Designing a nanobody against a DUF5640 domain-containing protein from Bacilli

Target sequence: MSCFAFFTIFLLTACGASTQDNLQSQKWNVVATNGEAYTASFGQDTITFTFAGISMGFSYSIDGDVLTMERQDSDEGPISFNIEKNSDEYTFTAQTEDVKDQYGDLTLSEAK

Starting nanobody, numbered sequentially along the chain: QVKLEESGGGSVQTGGSLRLTCAASGRTFRTYSMGWFRQAPGKEREFVSGIIRFGGGTGYADSVKGRFTISRDNAKNTVDLQMNSLKPEDTAIYYCAAFRVTEDGITLENVAYWGQGTQVTVSS

Co-folded model of the target and the binder:
């Protein structure tokens, strides 16, 4: 057995879609702690939120368990959440009081 | 506390224009979507137009689309409704509203705060 075979087996046993890959794979129903609900679609480098048929775009990046997003066409600063996966859902917890005041904490579940 | 104050109502002839203004607290702009509902005599209050709290998205009822334009001024914390090509059927009390979009969409039950209302009357 070569080092590549062992290394390949280790990679296969550690394989899983990244958080970003999972988020990109489908649309999500979002419920916020402030009572809002919308859908989210994760593109390559943008998130689209759709509120009652009205869509808004954010640029985003994920670094570890931190989502950072920024409104397109706005001078607001970046918006950051801590990401946690719970079964078939994701929880985005606001990193600051200001983000929590404006967006709340988010729960993402699979859209049907 | 959130306080919404409308202005700009009045009487005009068919084909005329009016501009409504809603003044809101600064926190309302950051935490709520803003919009306009109206209530004609003997009818239920209905959605007219809204602007989503993220600052970019606008929506209109089909009956006003192309004639009404909603806009916001972040420096003044105001939301305006420019109403053009007015018709007698636009006669109503117009209410500023601070609302959240929920699983049920935009409904009367999801309005957190109402203004006092301003009368718009469009004569033949």
């Amino acid at each position: 057995m070569s080092c590549f075979a062992f290394f390949t087996i280790f990679l296969l046993t550690a394989c899983g879609a990244s958080t970003q890959d999972n988020l990109q794979s489908q649309k999500w129903n979002v419920v916020a702690t402030n009572g809002e609900a919308y859908t989210a679609s994760f593109g390559q480098d943008t998130i689209t939120f759709t509120f009652a048929g009205i869509s808004m775009g954010f640029s985003y990046s994920i670094d570890g368990d931190v989502l950072t997003m920024e409104r397109q066409d706005s001078d607001e600063g970046p918006i950051s959440f801590n990401i946690e996966k719970n079964s078939d859902e994701y929880t985005f917890t606001a990193q600051t009081e200001d983000v929590k005041d404006q967006y709340g904490d988010l729960t993402l579940s699979e859209a049907k | 506390q959130v306080k919404l104050e409308e202005s700009g109502g009045g009487s005009v002839q068919t084909g005329g224009s009016l501009r409504l203004t809603c003044a809101a607290s600064g926190r309302t702009f950051r935490t709520y979507s803003m919009g306009w509902f109206r209530q004609a005599p003997g009818k239920e209050r209905e959605f007219v137009s809204g602007i989503i709290r993220f600052g970019g998205g606008t929506g209109y009822a089909d009956s006003v689309k192309g004639r009404f334009t909603i806009s916001r001024d972040n420096a003044k914390n105001t939301v305006d409704l420019q109403m053009n090509s007015l018709k007698p059927e636009d006669t109503a009390i117009y209410y500023c509203a601070a609302f959240r979009v929920t699983e049920d969409g935009i409904t009367l039950e999801n309005v957190a705060y109402w203004g006092q209302g301003t009368q718009v009357t469009v004569s033949s």

All structures and binding effects here are model predictions, and experiments might show otherwise.

Might the nanobody's Phe54→Asp mutant be expected to bind more poorly than the starting design?

Prediction: No, it should bind better, and it becomes the reference. The starting design cannot be placed reliably on the target. With the swap, Asp54 in CDR2 forms a salt bridge with target Arg71 and a hydrogen bond to Gln102. These links probably anchor the loop, despite the like charge of target Glu76 nearby.

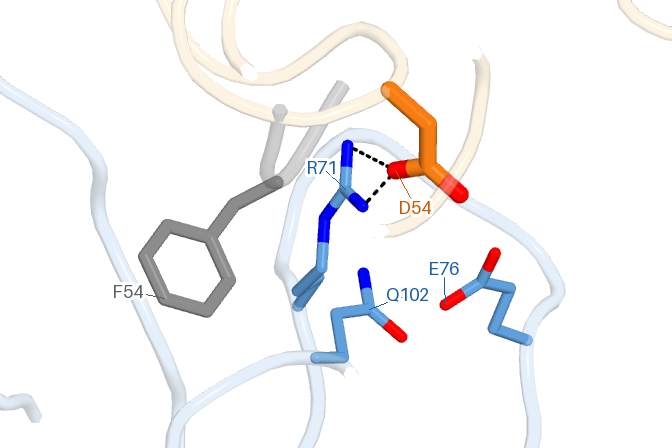
Phe54→Asp by target Arg71, Glu76 and Gln102, with the old binder laid onto the new pose (old side chain gray, new orange, target blue). Only one of the repeated predictions is pictured each time, with dashes for its possible hydrogen bonds; the discussion ignores those that don't recur across predictions.

Does Val101→Ile in CDR3 cost any binding?

Prediction: Yes, a great deal. Val101 pairs its backbone with that of target Ala37 and rests against Phe51, whereas the mutant has no dependable pose. The site may have little room for an extra carbon.

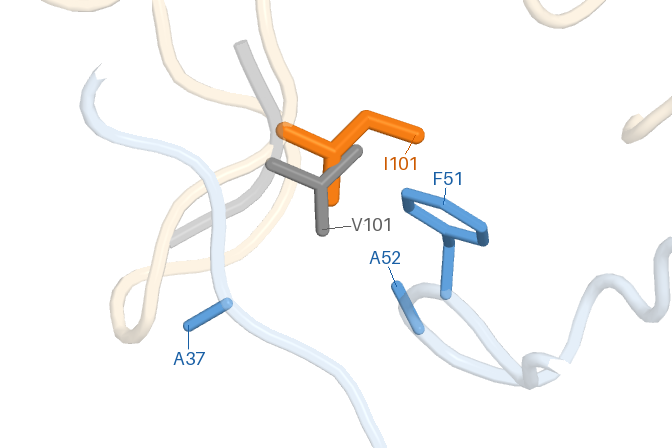
Val101→Ile by target Ala37, Phe51 and Ala52.

What is the best estimate for Ser33→Asn + Asp54→Leu + Glu103→Arg: stronger, weaker or unchanged binding?

Prediction: Weaker. Asn33 in CDR1 hydrogen-bonds to target Glu36, which Ser33 only grazed, and the backbone of binder Val101 also bonds to Glu36. Leu54 trades aspartate's polar links for target Tyr38, Phe51, Phe58 and Tyr103. However, Arg103 only skims target Ala37, where Glu103 nestled, and binder Arg53 stops resting on Tyr103. The losses apparently outweigh the gains, though no single swap can be blamed.

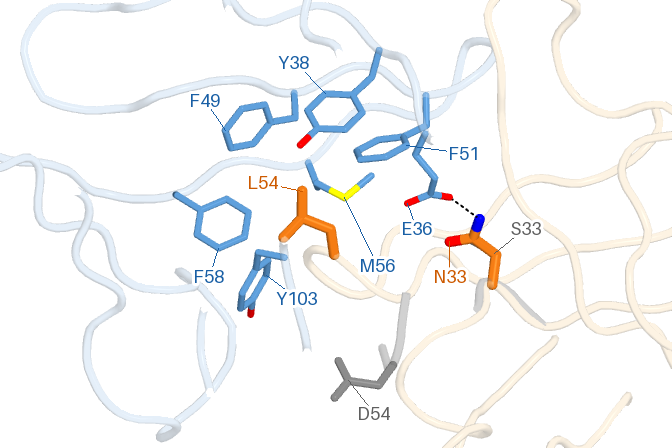
Asp54→Leu and Ser33→Asn by target Glu36, Tyr38, Phe51 and Phe58, with the old binder laid onto the new pose.

Should Asp54→Leu + Glu103→Arg + Asn110→Gly bind more poorly?

Prediction: Yes, poorer binding is expected, with no reliable pose. The mutant gives up the salt bridge to target Arg71 and the side chain that lay against Ala37. Asn110 in CDR3 had no lasting contact. The first two swaps also appear in the previous mutant, which casts suspicion on that pair without separating them.

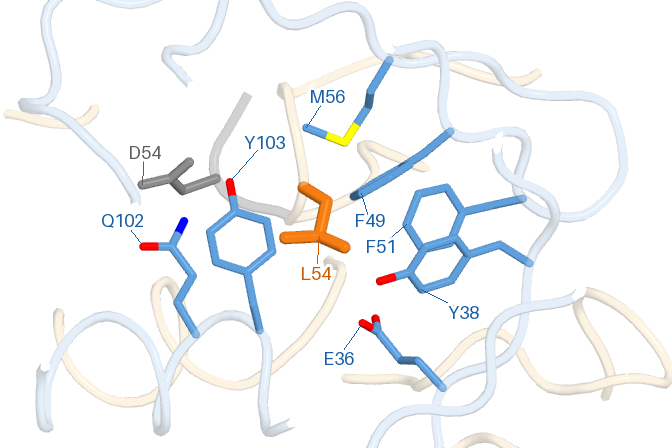
Asp54→Leu by target Tyr38, Phe51 and Gln102, with the mutant laid onto the earlier design's pose.

Is there a binding cost to Ser33→Lys + Gly56→His + Glu103→Thr?

Prediction: Yes, a large one, and the pose becomes uncertain. Ser33 lay lightly against target Glu36, Gly56 brushed Met56, Arg71 and Asp73, and Glu103 rested on Ala37. Lysine could in principle pair with Glu36, but histidine may crowd a spot that held no side chain. The individual effects are unresolved.

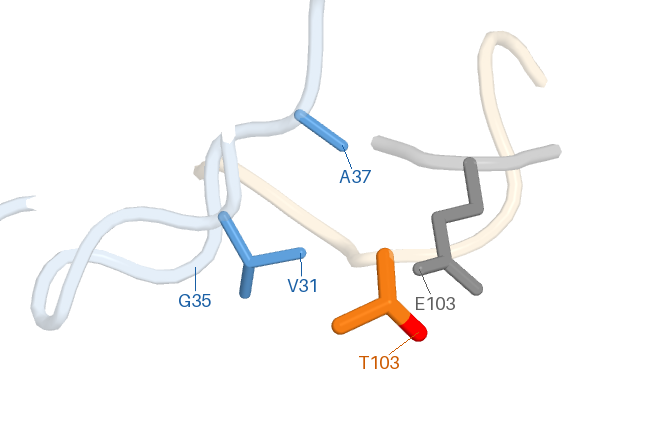
Glu103→Thr by target Val31, Gly35 and Ala37, with the mutant laid onto the earlier design's pose.

Would Ser33→Asn + Arg53→Leu + Asp54→Leu strengthen, weaken or preserve binding?

Prediction: Strengthen it greatly, and this mutant becomes the reference. Arg53 had a salt bridge to target Glu36, a hydrogen bond to the Gln102 backbone, and contact with Phe51, Met56 and Tyr103. Leu53 simply leans on Gln102 and Tyr103. Leu54 leaves the Arg71 salt bridge and settles among target Tyr38, Phe49, Phe51, Phe58 and Tyr103. Asn33 and the binder's Val101 backbone now hydrogen-bond to Glu36, while binder Glu103 eases away from Ala37.

Burying leucine among aromatic rings, while Glu36 keeps polar partners, plausibly repays the lost salt bridges. Yet Asn33 and Leu54 also appeared in a weaker mutant carrying Arg53 and Arg103. Their value seems to depend on having Leu53, keeping Glu103, or both.

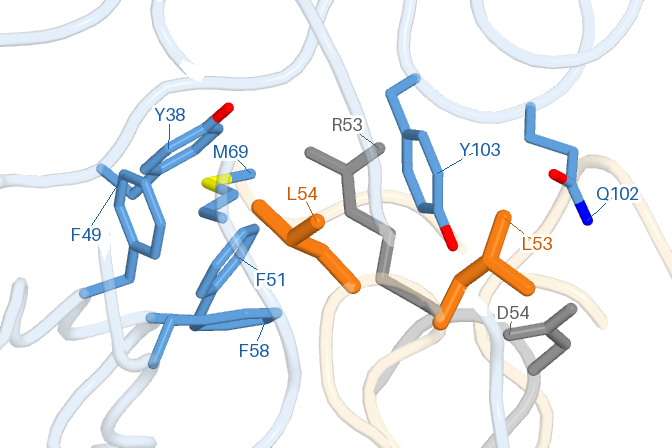
Asp54→Leu and Arg53→Leu by target Tyr38, Phe49, Phe51, Phe58, Gln102 and Tyr103, with the old binder laid onto the new pose.

Might Thr58→Ile in CDR2 be expected to weaken binding?

Prediction: No, binding should be similar, and the reference keeps threonine. Either residue only brushes target Ile54, so the added hydrophobic surface probably goes unused. Binder Ile52 gains contact with target Met56, without evident benefit.

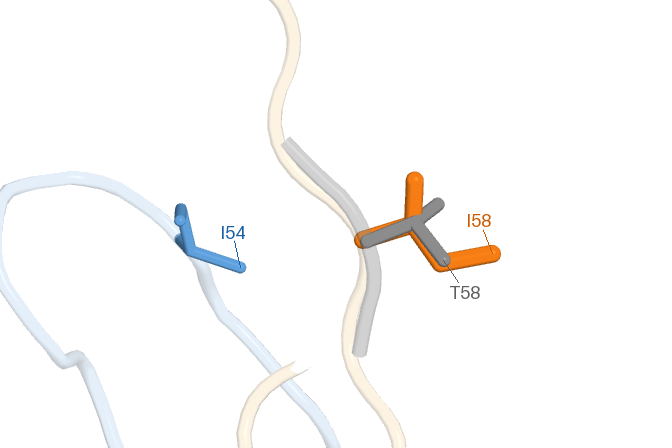
Thr58→Ile by target Ile54.

Does Thr102→Asp in CDR3 sacrifice any binding?

Prediction: Yes, much is lost. Thr102 grazes target Gly35 and Ala37, and Asp102 grazes only Ala37, too small a change to explain the result. One possibility is that a negative charge is unwelcome near target Glu36.

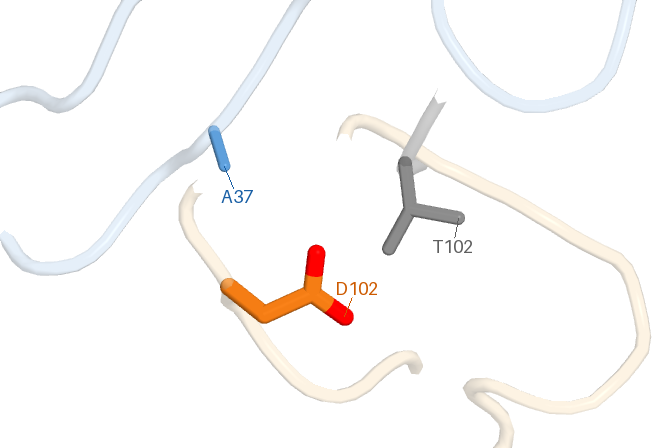
Thr102→Asp by target Ala37, with the old binder laid onto the new pose.

By the best estimate, how does Leu53→Phe + Gly56→Ser + Glu103→Trp affect binding?

Prediction: It weakens binding sharply and leaves no trustworthy pose. Leu53 fitted against target Gln102 and Tyr103, Gly56 skimmed Met56 and Arg71, and Glu103 skimmed Ala37. Every swap adds bulk, so crowding is plausible, though its location is unknown.

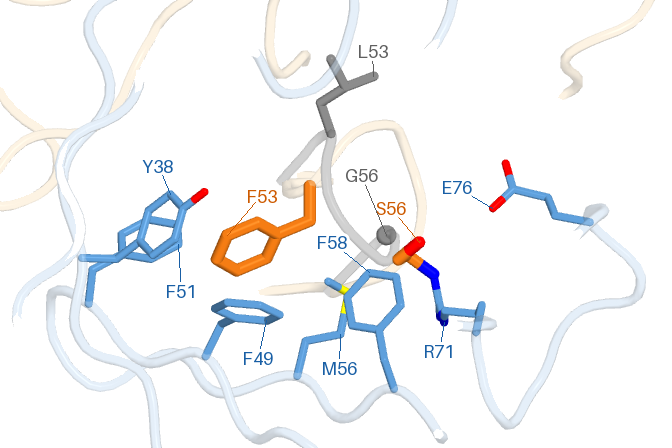
Leu53→Phe and Gly56→Ser by target Tyr38, Phe51, Met56 and Arg71.

Would the Ile52→Thr mutant be expected to bind less well?

Prediction: Yes, far less well, with no settled placement. Ile52 in CDR2 lies against target Phe51 and Ile54. Threonine keeps the branched shape but is shorter and carries a hydroxyl, which probably suits this oily surface poorly.

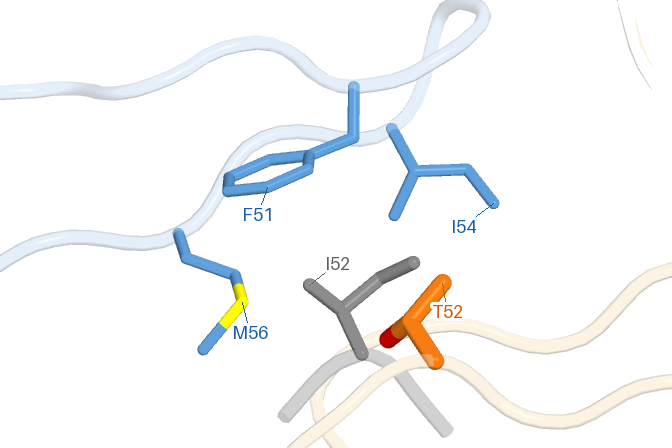
Ile52→Thr by target Phe51, Ile54 and Met56.

Does Leu54→Ile + Arg100→Tyr + Ile106→Val come at a price in binding?

Prediction: Yes, a steep one, and the mutant cannot be positioned reliably. Leu54 sat in the target's aromatic cluster. In CDR3, Arg100 hydrogen-bonded to the backbone of target Asn34 and lay along Asn34 and Glu36, while Ile106 covered Ala52. Moving leucine's branch, removing arginine's charge or shortening isoleucine could each be responsible.

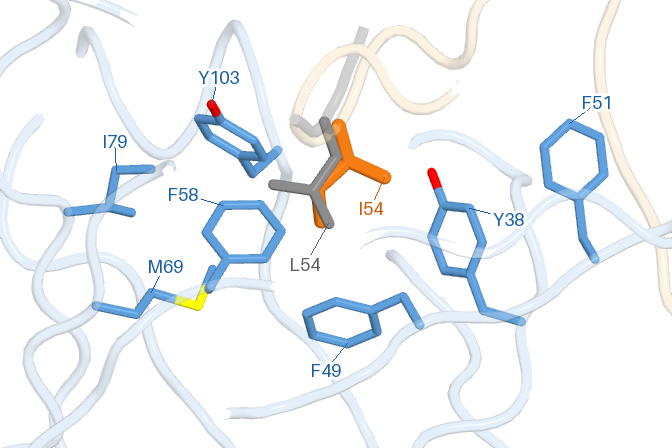
Leu54→Ile by target Tyr38, Phe49, Phe51, Phe58 and Tyr103.

Is Thr28→Ile + Asn33→Ser + Val101→Ile likely to strengthen, weaken or preserve binding?

Prediction: Weaken it greatly. Position 28 in CDR1 makes no lasting contact with either residue. Ser33 loses asparagine's hydrogen bond to target Glu36. Ile101 keeps valine's backbone bonds to Glu36 and Ala37 and its contact with Phe51, but binder Ile106 comes off target Ala52. Since Val101→Ile alone was harmful earlier, the lost Asn33 bond need not be the whole cause.

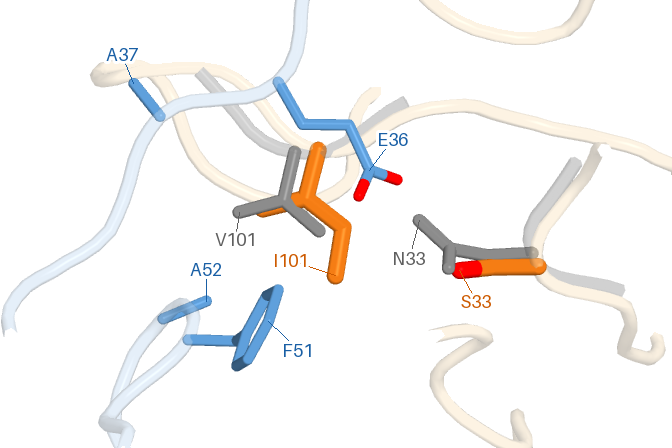
Val101→Ile and Asn33→Ser by target Glu36, Ala37, Phe51 and Ala52.

Might Leu54→Ile + Gly55→Leu + Gly59→Pro bind more poorly?

Prediction: Yes, much more poorly, without a dependable pose. Leu54 occupied the aromatic cluster, the Gly55 backbone hydrogen-bonded to target Arg71, and Gly59 grazed target Ile54. Glycine allows backbone angles that leucine and proline disfavor, so CDR2 may be distorted, though no swap is isolated.

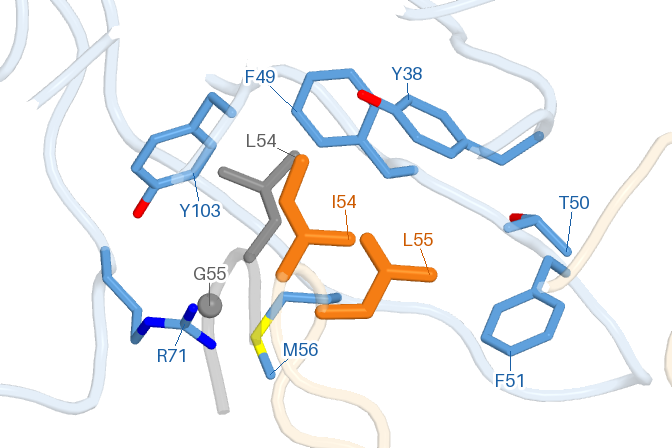
Leu54→Ile and Gly55→Leu by target Tyr38, Phe51, Arg71 and Tyr103.

Does Thr31→Val + Phe99→Leu + Ile106→Gly give up any binding?

Prediction: Yes, a large amount, and the placement is no longer clear. Thr31 in CDR1 just reached target Asp101 and Gln102, and Phe99 in CDR3 just reached Glu36. Ile106 had the firmest contact, with target Ala52, and glycine has no side chain to replace it. The other swaps might also alter how the loops are supported.

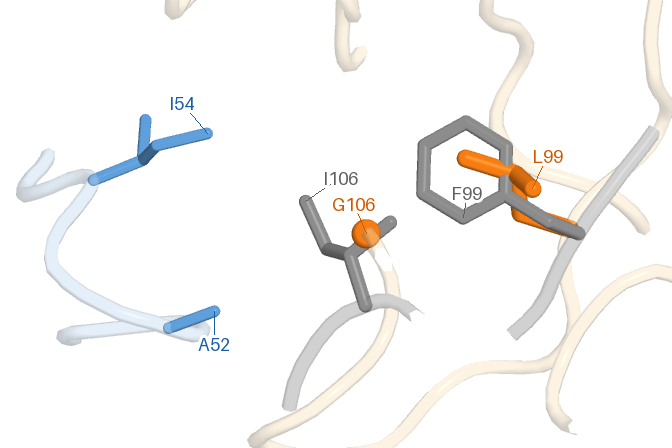
Ile106→Gly and Phe99→Leu, shown with target Ala52 and Ile54, with the mutant laid onto the earlier design's pose.

What is the estimate for Gly55→Arg: stronger, weaker or preserved binding?

Prediction: Much weaker, with no convincing pose. Gly55 offered its backbone to target Arg71. Arginine puts bulk and a like charge near that partner and restricts the loop. Leucine here also belonged to a much weaker mutant, so the need may be for glycine itself.

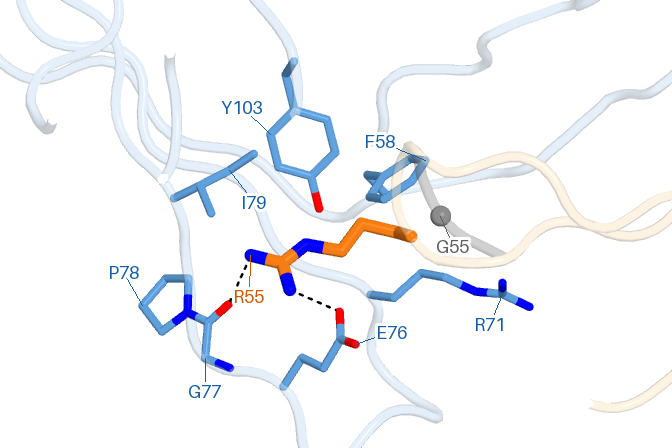
Gly55→Arg by target Phe58, Arg71, Glu76 and Ile79.

Should Ile106→Leu be expected to bind more poorly?

Prediction: Yes, far more poorly. Ile106 rests on target Ala52, but Leu106 holds no steady contact. Binder Ile52 picks up target Met56 and binder Glu103 settles against Ala37, without making up the loss. The two side chains are isomers, so shape seems to matter, consistent with the weaker mutants carrying valine or glycine here.

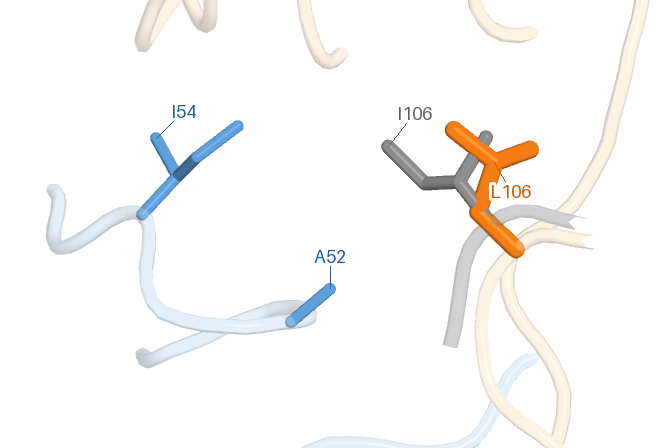
Ile106→Leu by target Ala52 and Ile54.

Does Leu54→Lys cost any binding?

Prediction: Yes, heavily, and no reliable pose remains. Lysine would have to bury a charge among the aromatic rings that surround Leu54, or turn toward target Arg71, a like charge. Aspartate, which helped earlier, could pair with that arginine instead.

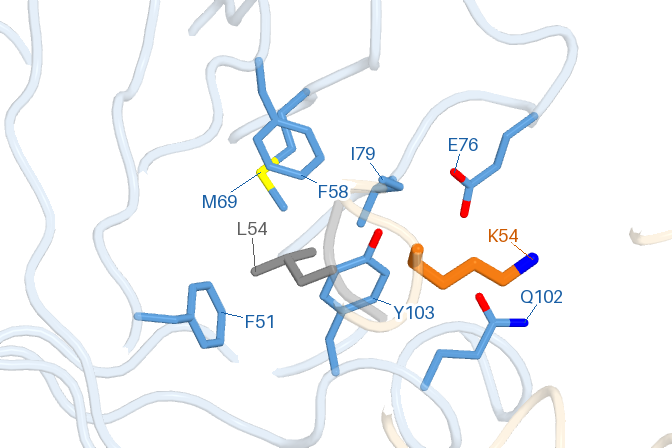
Leu54→Lys by target Phe51, Phe58, Glu76 and Tyr103.

The best design overall carries Ser33→Asn + Arg53→Leu + Phe54→Leu relative to the start. It is predicted to bind far better, with a confidently modelled interface.

Final sequence: QVKLEESGGGSVQTGGSLRLTCAASGRTFRTYNMGWFRQAPGKEREFVSGIILLGGGTGYADSVKGRFTISRDNAKNTVDLQMNSLKPEDTAIYYCAAFRVTEDGITLENVAYWGQGTQVTVSS

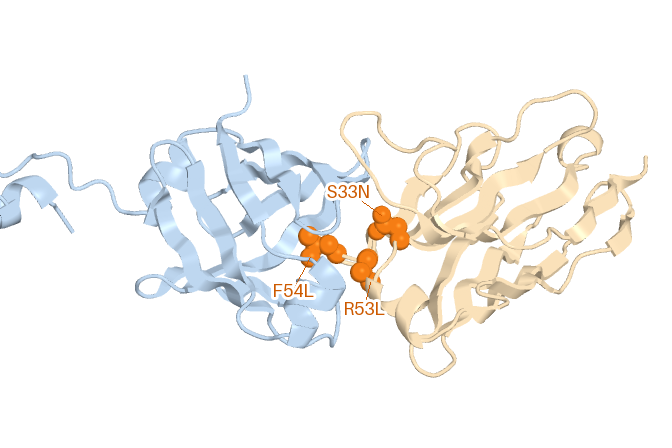
The whole final complex, with the target pale blue, the binder pale orange and the side chains that differ from the start as orange spheres.

For this target, the predictions favor a closely fitted hydrophobic CDR2. They place Ile52 against target Phe51 and Ile54, Leu53 against Gln102 and Tyr103, and Leu54 among Tyr38, Phe49, Phe51, Phe58 and Tyr103, with Gly55 presenting its backbone to Arg71. Hydrophobicity alone seems insufficient at binder position 54: leucine helped only in combination with Leu53, and the designs with phenylalanine or isoleucine there had no reliable pose.

Around target Asn34 and Glu36, the favored design offers polar partners, Asn33 and Arg100, though neither was tested alone. Its CDR3 also needs compact, branched side chains: Val101, which touches target Phe51 and bonds through its backbone to Glu36 and Ala37, and Ile106, which covers Ala52.

The predictions argue against threonine at binder position 52, lysine at 54, replacing Gly55, and aspartate at 102. They also disfavor the seemingly mild Val101→Ile and Ile106→Leu. Only the peripheral position 58 took a single swap with little predicted effect.